Mutating an antibody against a HigA2-like helix-turn-helix protein

How does an antibody hold a surface where acidic, basic and hydrophobic side chains lie close together? Any charge it buries gives up water and needs a partner in return. That is the problem posed by our target, a bacterial HigA2-like helix-turn-helix domain-containing protein.

The target sequence: MKNKLTGSSFDDFLAEENLETEVAAKAAKRTFVHQLEKQIKRKKVKKNAFRKAFHSPTTTNRVFDDHVGVSLQTLSKAASIVDCDIAISLIPRVAKKV

The starting antibody Fv: VH: EVQLVESGGVLVKPGGSLKLSCAASGFTFSDYDMSWVRQTPEKRLEWVATIRSSGSNTYYTDDVKGRFTVSRDNARNNLFLQMSHLRSEDTGIYYCSRLDPSKGISFWGRGTTLTVSS VL: DIQMTQSPTSLSVSVGETVTITCRISENIDNDLAWYQQKEGKSPQLLVYAASKLADGVPSRFSGSGSGTQYSLKINSLQSEDFGNYYCQHQDFFTFTFGGGTKVEIK

Backbone model:
């Protein structure tokens, strides 16, 4: 790391880190939604199966929104409706160049 | 009171481009998914596009994929439909519509007329 | 993929008659079906959702029924303000399909 930390430089670092985290979260959710939609189409699952399982049309809509976070319990329940399980892995980051 | 007012419909030649707008008022726009639905001269209704309340996901009927883009500005309560490579089959009245999680399309705008003709 | 066949295409009827409009769908849709009314020169308005639930302000002379692949809208004792076009519609998550429409006109 070559940068000198100042008030504005520290704020820039925090802003960049927050943006990277938001992009990663959205990408993960988008991947889940894409996989879920693929299983729905293959197995001809209807939206009412989700509405019945969640007892909430609003929760059902949130599951299919790339930008809205939901709990792991909710994601697992959605996967179960299409006869799937979820697996989560942590991938170590590669050390950044100095 | 809930209002949806579409604008931008005009006569356009085939191959042309156009952007439709919908101004929303009387409700919290950012809480609702929105759709565009068009009505052909033969009075058939055809769903065109849906955008999620956050703007995150968009959905299109196959006929318009790659030609139409739905977007929204939640700060200004506007829904948009950018259209390109217009065809005569795109002629119709375009309705802005508000979606309810339980009821589906629960409110329709006044419509704006697009004519695609040479 | 989902095909919706609405019948009849048109009806010529008198005030006071009972009208039934049918919507057949190519696959089971688990009651996710709505009915819309469009009067001449107006935008469509929701009448029925979830196959059988009336939207707010809709007169009780309207009723929806059916399940699986076949659904019906019934108008008991049709009134003069009921003339217009009627559409069934299925929602597949965030996408929609409409039936071809039924024109109900005065005899």
């Amino acid at each position: 790391m070559k940068n000198k930390l100042t008030g504005s430089s520290f704020d820039d670092f925090l802003a960049e880190e927050n943006l990277e985290t938001e992009v990663a979260a959205k990408a993960a959710k988008r991947t889940f939604v894409h996989q879920l939609e693929k299983q729905i189409k293959r197995k001809k699952v209807k939206k009412n199966a989700f509405r019945k399982a969640f007892h909430s049309p609003t929760t059902t809509n949130r599951v299919f929104d790339d930008h809205v976070g939901v709990s792991l319990q909710t994601l697992s329940k959605a996967a179960s409706i299409v006869d799937c399980d979820i697996a989560i892995s942590l991938i170590p980051r590669v050390a950044k160049k100095v | 009171e809930v209002q949806l007012v579409e604008s931008g419909g005009v006569l356009v030649k085939p191959g042309g481009s156009l952007k439709l707008s919908c101004a929303a008022s009387g409700f919290t726009f950012s809480d609702y998914d929105m759709s565009w639905v068009r009505q052909t001269p033969e009075k058939r209704l055809e769903w065109v596009a849906t955008i999620r309340s956050s703007g995150s996901n968009t959905y299109y009927t196959d006929d318009v994929k790659g030609r139409f883009t739905v977007s929204r500005d939640n700060a200004r309560n506007n829904l948009f439909l950018q259209m390109s490579h217009l065809r005569s089959e795109d002629t119709g009245i375009y309705y802005c519509s508000r979606l309810d999680p339980s009821k589906g399309i629960s409110f329709w705008g006044r419509g704006t007329t697009l004519t695609v003709s040479s | 993929d989902i095909q919706m066949t609405q019948s009849p295409t048109s009806l010529s009827v008198s005030v006071g008659e009972t009208v039934t409009i049918t919507c057949r769908i190519s696959e089971n849709i688990d009651n996710d079906l709505a009915w819309y009314q469009q009067k001449e020169g107006k935008s469509p308005q929701l009448l029925v959702y979830a196959a059988s639930k009336l939207a707010d302000g809709v007169p009780s002379r309207f009723s929806g029924s059916g399940s699986g692949t076949q659904y019906s809208l019934k108008i008991n004792s049709l009134q003069s303000e009921d003339f217009g076009n009627y559409y069934c519609q299925h929602q597949d998550f965030f996408t929609f399909t409409f039936g071809g429409g039924t024109k109900v006109e005065i005899k």

Structures and outcomes here are computed, with a model's rating of the interface standing in for experiment. Antibody residues are marked HC or LC, for heavy or light chain, and numbered sequentially along each; unmarked residues are the target's. The best design so far is our parent sequence.

We begin with HC Ser53 to Gly, HC Ser54 to Gly, HC Ser102 to Leu and HC Ser106 to Thr. Predicted affinity is higher, and this becomes the parent sequence. In CDR-H2, the hydrogen bond from HC Ser54 to Asp65 gives way to backbone bonds with Asp65 and His67, although HC Ser56 loses both those partners. HC Leu102 rests against Pro57, which serine only grazed. Either gain could contribute.

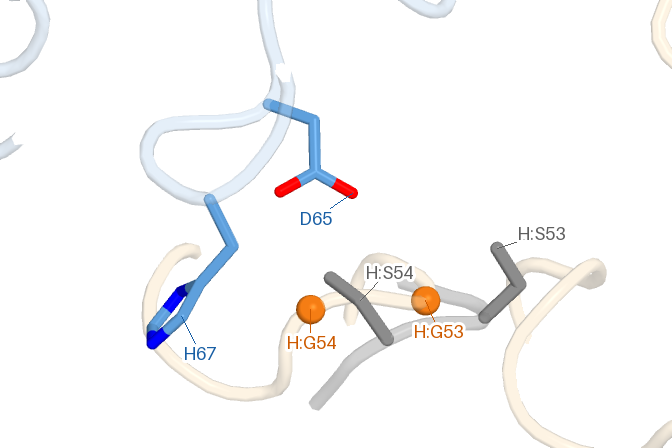
HC Ser54 to Gly and HC Ser53 to Gly, with old side chains gray, new ones orange, and target Asp65 and His67 blue. These views use one predicted model apiece and draw its polar contacts as dashes; the text follows the consensus of the predictions, so the two can differ.

Next come HC Pro101 to Met, LC Glu27 to Val, LC Asp92 to Tyr and LC Phe93 to Tyr. The variant is far inferior by the score, with no reliable placement. In the parent sequence, HC Pro101 lies against Pro57, Thr58 and Asn61, LC Glu27 pairs with Lys46, and LC Phe93 nestles among Ile40, Phe50 and Phe64. Any of these could be the costly loss.

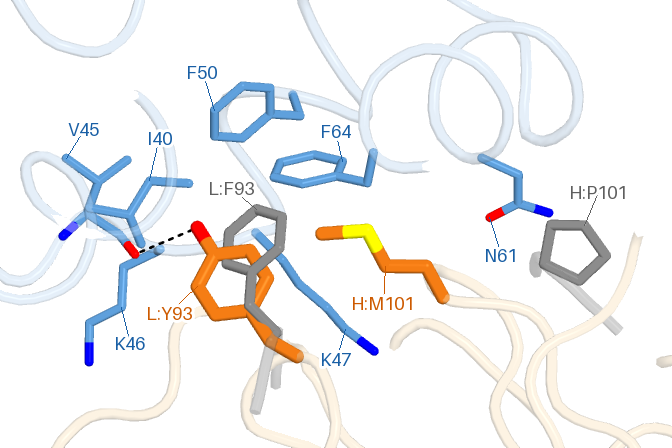
LC Phe93 to Tyr and HC Pro101 to Met, with Ile40, Phe50, Asn61 and Phe64.

With HC Gly54 to Asp and HC Asn57 to Asp, we expect a weaker binder. The antibody shifts: HC residue 54 leaves Asp65 and His67 for Arg30, and HC residue 57 leaves Asp66 for His34, close to Glu37. The acidic loop probably repels the new carboxylates.

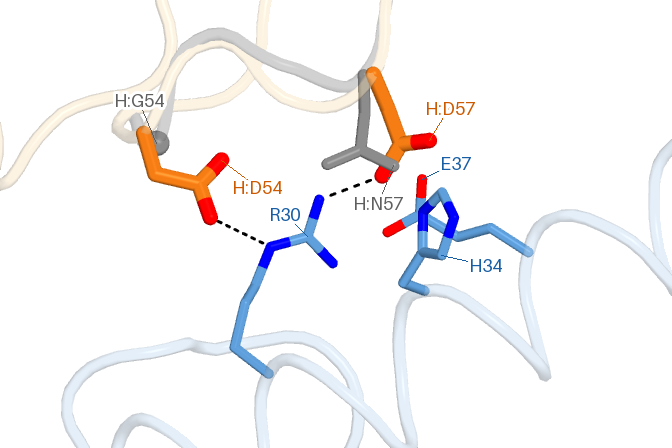
HC Asn57 to Asp and HC Gly54 to Asp near Arg30, His34 and Glu37, with the old binder overlaid on the new pose.

Now take HC Asp33 to Pro, HC Gly54 to Pro and HC Leu102 to Ile. Binding is far less likely, by the model, and the complex is uncertain. Proline cannot replace the hydrogen bond from HC Asp33 to Asn61 and may distort both loops, while isoleucine may fit Pro57 differently.

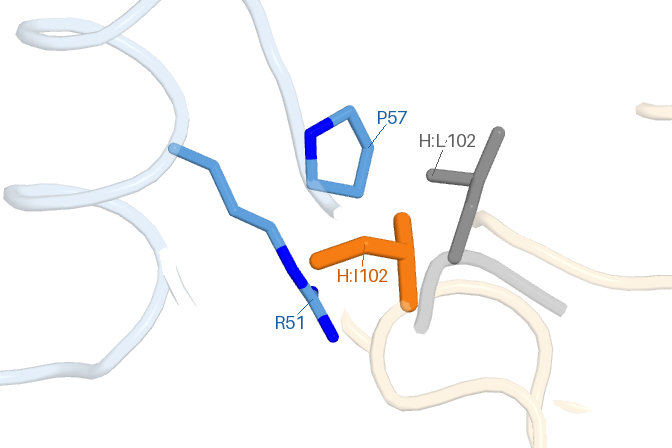
HC Leu102 to Ile beside Arg51 and Pro57, overlaid on the earlier pose.

In CDR-L3, LC Asp92 to Asn and LC Phe94 to Leu give much lower predicted affinity and no dependable structure. The aspartate only brushes Lys47, whereas the ring lies against Glu37, Ile40 and Lys41. Lost aromatic packing seems the likelier cause.

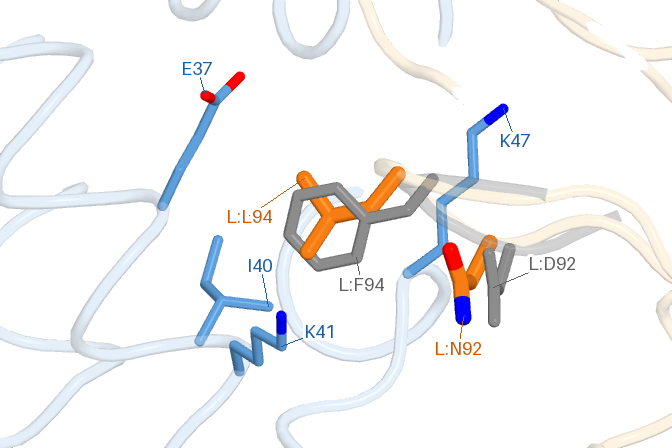
LC Phe94 to Leu and LC Asp92 to Asn, with Glu37, Ile40, Lys41 and Lys47.

Combining HC Gly54 to Tyr, LC Asn28 to Asp and LC Phe94 to Pro is far inferior by the score. Without a trustworthy pose we can only infer why: the same CDR-L3 ring is gone, and tyrosine may disturb the backbone bonds to Asp65 and His67.

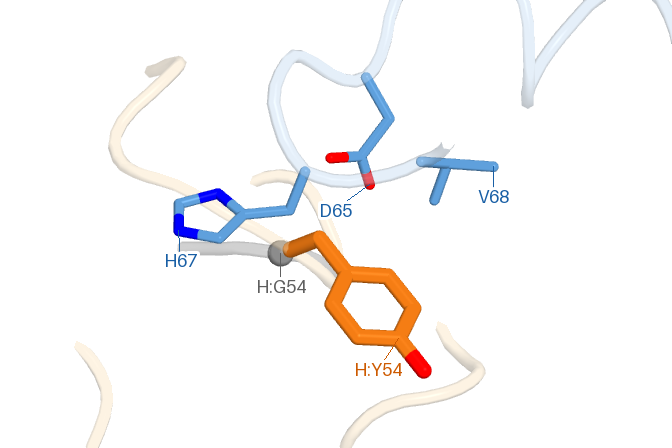
HC Gly54 to Tyr near Asp65, His67 and Val68, overlaid on the earlier pose.

What about HC Arg52 to Leu, HC Leu102 to Met, LC Asp30 to Asn and LC Asp32 to Tyr? This is expected to be a much weaker binder, and its placement is unresolved. It gives up the arginine's hydrogen bond to the Phe64 backbone, plus salt bridges from LC Asp30 to Lys52 and LC Asp32 to Arg51, plausibly too much polar anchoring to lose.

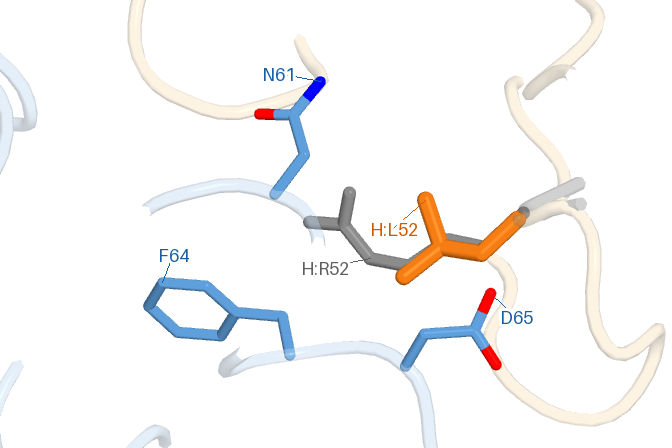
HC Arg52 to Leu, with Asn61, Phe64 and Asp65.

For HC Asp33 to Met, HC Gly53 to Ser, HC Tyr59 to Gln and LC Asp30 to Arg, predicted affinity is far lower. No clear complex emerges. Arginine puts a positive charge where aspartate paired with Lys52, and the heavy chain's hydrogen bonds to Asn61 and Glu37 may also suffer.

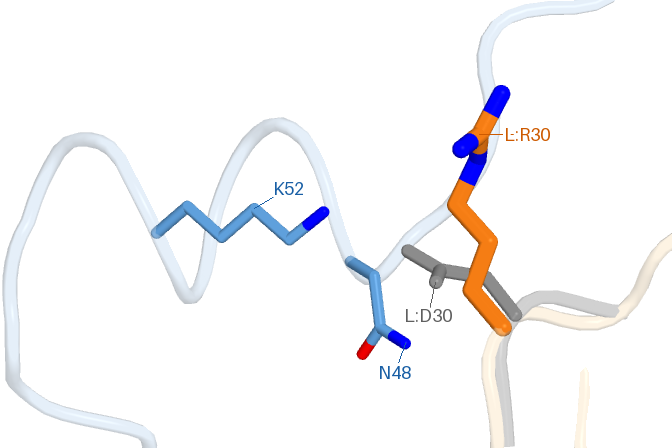
LC Asp30 to Arg near Asn48 and Lys52, overlaid on the earlier pose.

Now consider HC Gly54 to Leu, HC Tyr59 to Lys and LC Gln91 to Asp. The variant is far superior by the score, and all three mutations carry forward. Where glutamine scarcely reached Lys47 and Arg51, LC Asp91 forms salt bridges with both. HC Lys59 replaces a hydrogen bond to Glu37 with a salt bridge. HC Leu54 loses the glycine's backbone bonds and just grazes Val68, but HC Ser56 regains Asp65 and His67. Better charge pairing is the likely explanation, though no mutation is tested alone.

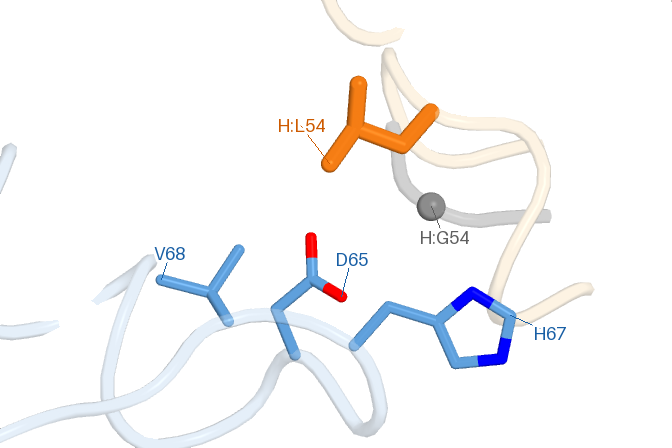
HC Gly54 to Leu, with Asp65, His67 and Val68.

On this parent sequence, HC Leu54 to Ile, HC Asn57 to Thr and LC Phe93 to Tyr make binding far less likely, by the model, which cannot settle on a pose. Threonine may not reproduce the asparagine's hydrogen bonds to Asp66, and a hydroxyl may suit the largely nonpolar pocket around LC Phe93 poorly.

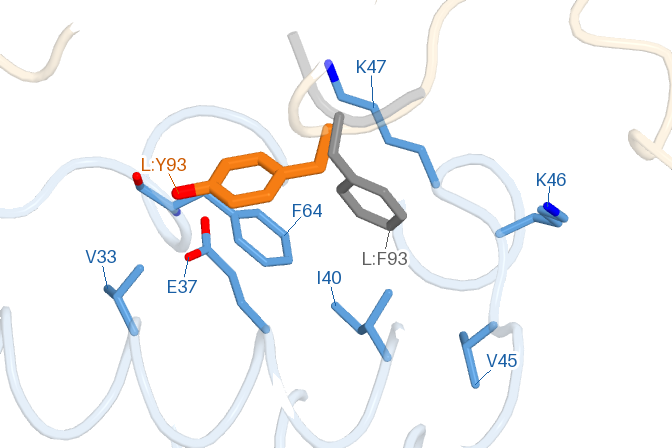
LC Phe93 to Tyr near Ile40, Val45 and Phe64, overlaid on the earlier pose.

Changing LC Phe93 to Thr and LC Phe94 to Arg lowers predicted affinity greatly and leaves the geometry in doubt. Threonine is probably too small for the pocket, and arginine brings positive charge to where a ring lay against Lys47, Asn61 and Phe64.

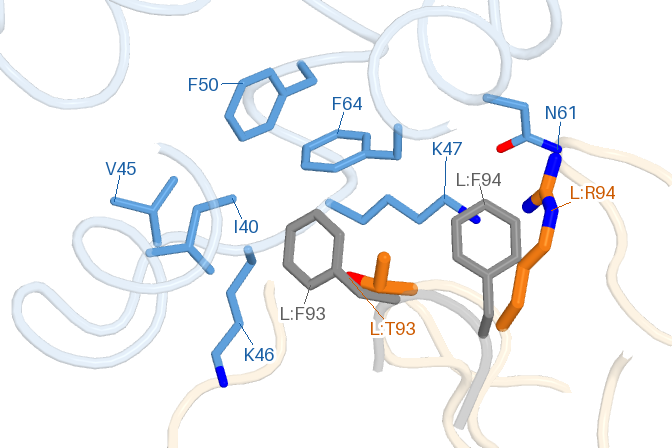
LC Phe93 to Thr and LC Phe94 to Arg near Ile40, Lys47, Phe50 and Phe64, overlaid on the earlier pose.

The variant with HC Tyr32 to Phe, LC Phe93 to Leu and LC Phe94 to Ser is far inferior by the score, with no credible docking. HC Tyr32 has no lasting target contact, so suspicion falls on losing the two rings against Phe64.

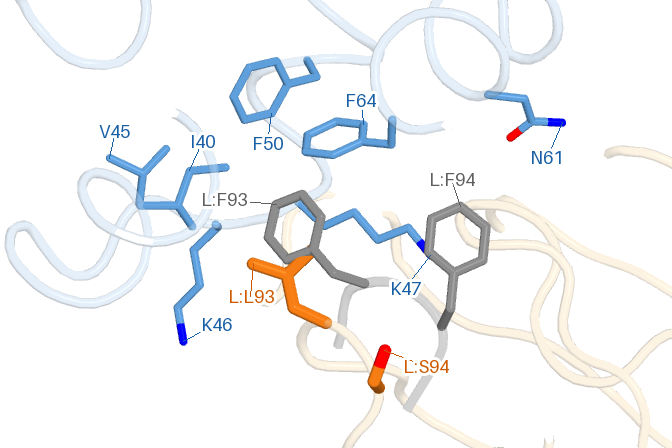
LC Phe93 to Leu and LC Phe94 to Ser, with Ile40, Phe50, Asn61 and Phe64.

From HC Lys59 to Tyr, HC Leu99 to Ser, HC Leu102 to Ser and LC Asp92 to Phe, we expect a much weaker binder. Its pose is uncertain. It gives up the Glu37 salt bridge and leucine's packing against Arg51 and Pro57. Yet the starting design also has HC Tyr59 and HC Ser102, and the other two positions make no steady contact, so contacts alone do not explain the drop.

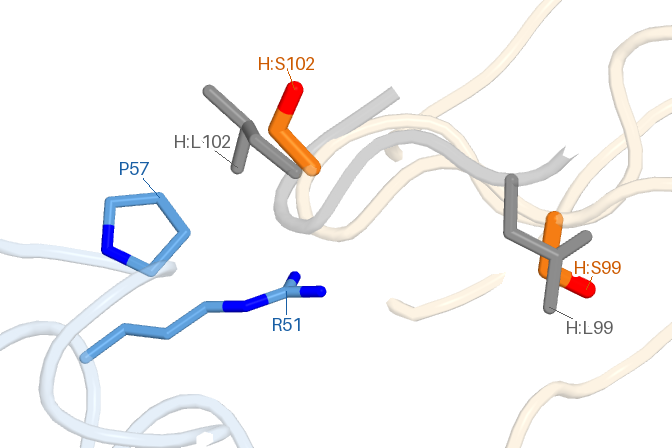
HC Leu102 to Ser and HC Leu99 to Ser, with Arg51 and Pro57.

Then we have HC Leu54 to Ile, LC Glu27 to Arg, LC Asp30 to Gly and LC Asp91 to Ser. By the model, this variant is much less likely to bind and cannot be placed reliably. The acids removed had paired with Lys46, Lys52, Lys47 and Arg51, and the arginine may add repulsion.

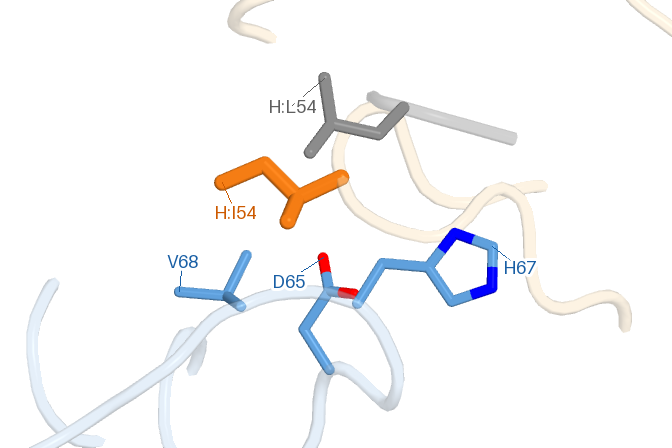
HC Leu54 to Ile near Asp65, His67 and Val68, overlaid on the earlier pose.

With HC Asn57 to His and HC Lys59 to Arg, predicted affinity is far lower. The antibody moves, histidine meets His34 instead of Asp66, and HC Ser56 lets go of Asp65 and His67. Arginine keeps the Glu37 salt bridge but sits near the like-charged Lys41. Losing those bonds to the acidic loop probably matters.

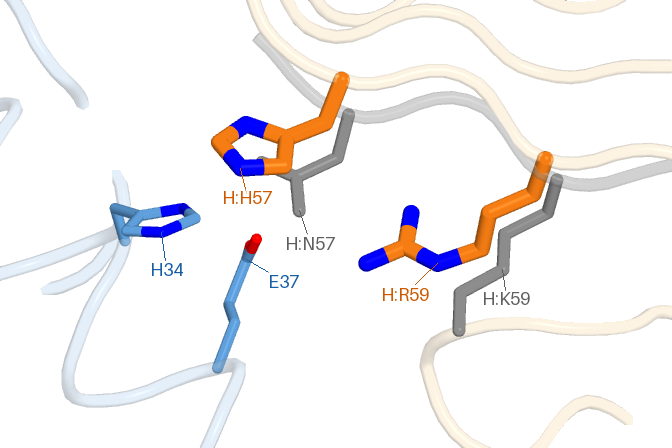
HC Asn57 to His and HC Lys59 to Arg near His34 and Glu37, with the old binder overlaid on the new pose.

Pairing HC Lys59 to Tyr with LC Asp91 to Glu is superior by the score, and both enter the parent sequence. Glutamate keeps the salt bridges to Lys47 and Arg51 and now also lies along Lys47, a contact LC Phe94 gives up. Tyrosine only skims Glu37 and Phe64, so the Glu37 salt bridge appears dispensable. The longer acid may reach its partners more comfortably, but we cannot separate the two mutations.

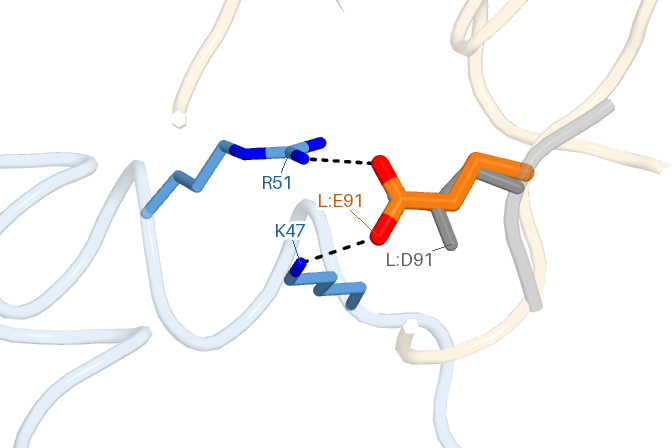
LC Asp91 to Glu, with Lys47 and Arg51.

The variant with HC Leu102 to Lys, LC Asn28 to Asp and LC Phe94 to Arg is expected to be a far weaker binder. Lysine loses the contact with Pro57, while the aspartate remains peripheral. Arginine trades ring packing for bonds to Glu37 and the Phe64 backbone, and the antibody repositions. Its new salt bridges apparently do not repay the lost packing and CDR-H2 hydrogen bonds.

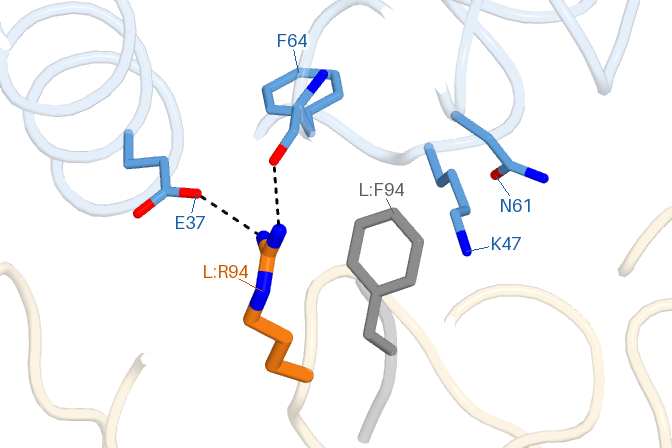
LC Phe94 to Arg, with Glu37, Lys47, Asn61 and Phe64.

The best design overall carries HC Gly53, HC Leu54, HC Leu102, HC Thr106 and LC Glu91. Its predicted affinity is far higher than at the start, and its interface is modelled with confidence.

The final sequence: VH: EVQLVESGGVLVKPGGSLKLSCAASGFTFSDYDMSWVRQTPEKRLEWVATIRGLGSNTYYTDDVKGRFTVSRDNARNNLFLQMSHLRSEDTGIYYCSRLDPLKGITFWGRGTTLTVSS VL: DIQMTQSPTSLSVSVGETVTITCRISENIDNDLAWYQQKEGKSPQLLVYAASKLADGVPSRFSGSGSGTQYSLKINSLQSEDFGNYYCQHEDFFTFTFGGGTKVEIK

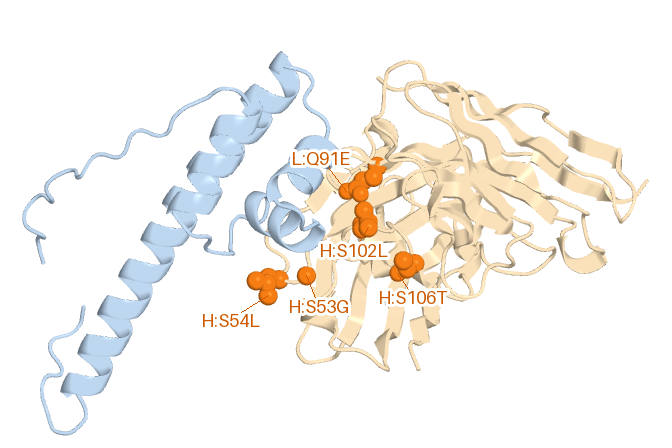
The final complex, with the target pale blue, the binder pale orange and side chains that differ from the start as orange spheres.

So what does this target want? The predictions favor light-chain acids facing its basic stretch: LC Glu27 for Lys46, LC Asp30 for Lys52, LC Asp32 for Arg51, and an acid at LC 91 for Lys47 and Arg51. They favor phenylalanines at LC 93 and LC 94 around Phe64, and nonpolar HC Pro101 and HC Leu102 against Pro57. From Asn61 to Asp66, they favor hydrogen bonds from HC Arg52, HC Ser56 and HC Asn57, with some latitude at HC 54 and HC 59.

They disfavor removing the light-chain acids that form salt bridges, replacing the CDR-L3 rings, or setting new acids against Asp65 and Asp66. Since every variant combines mutations, these patterns are firmer than the case for any single residue.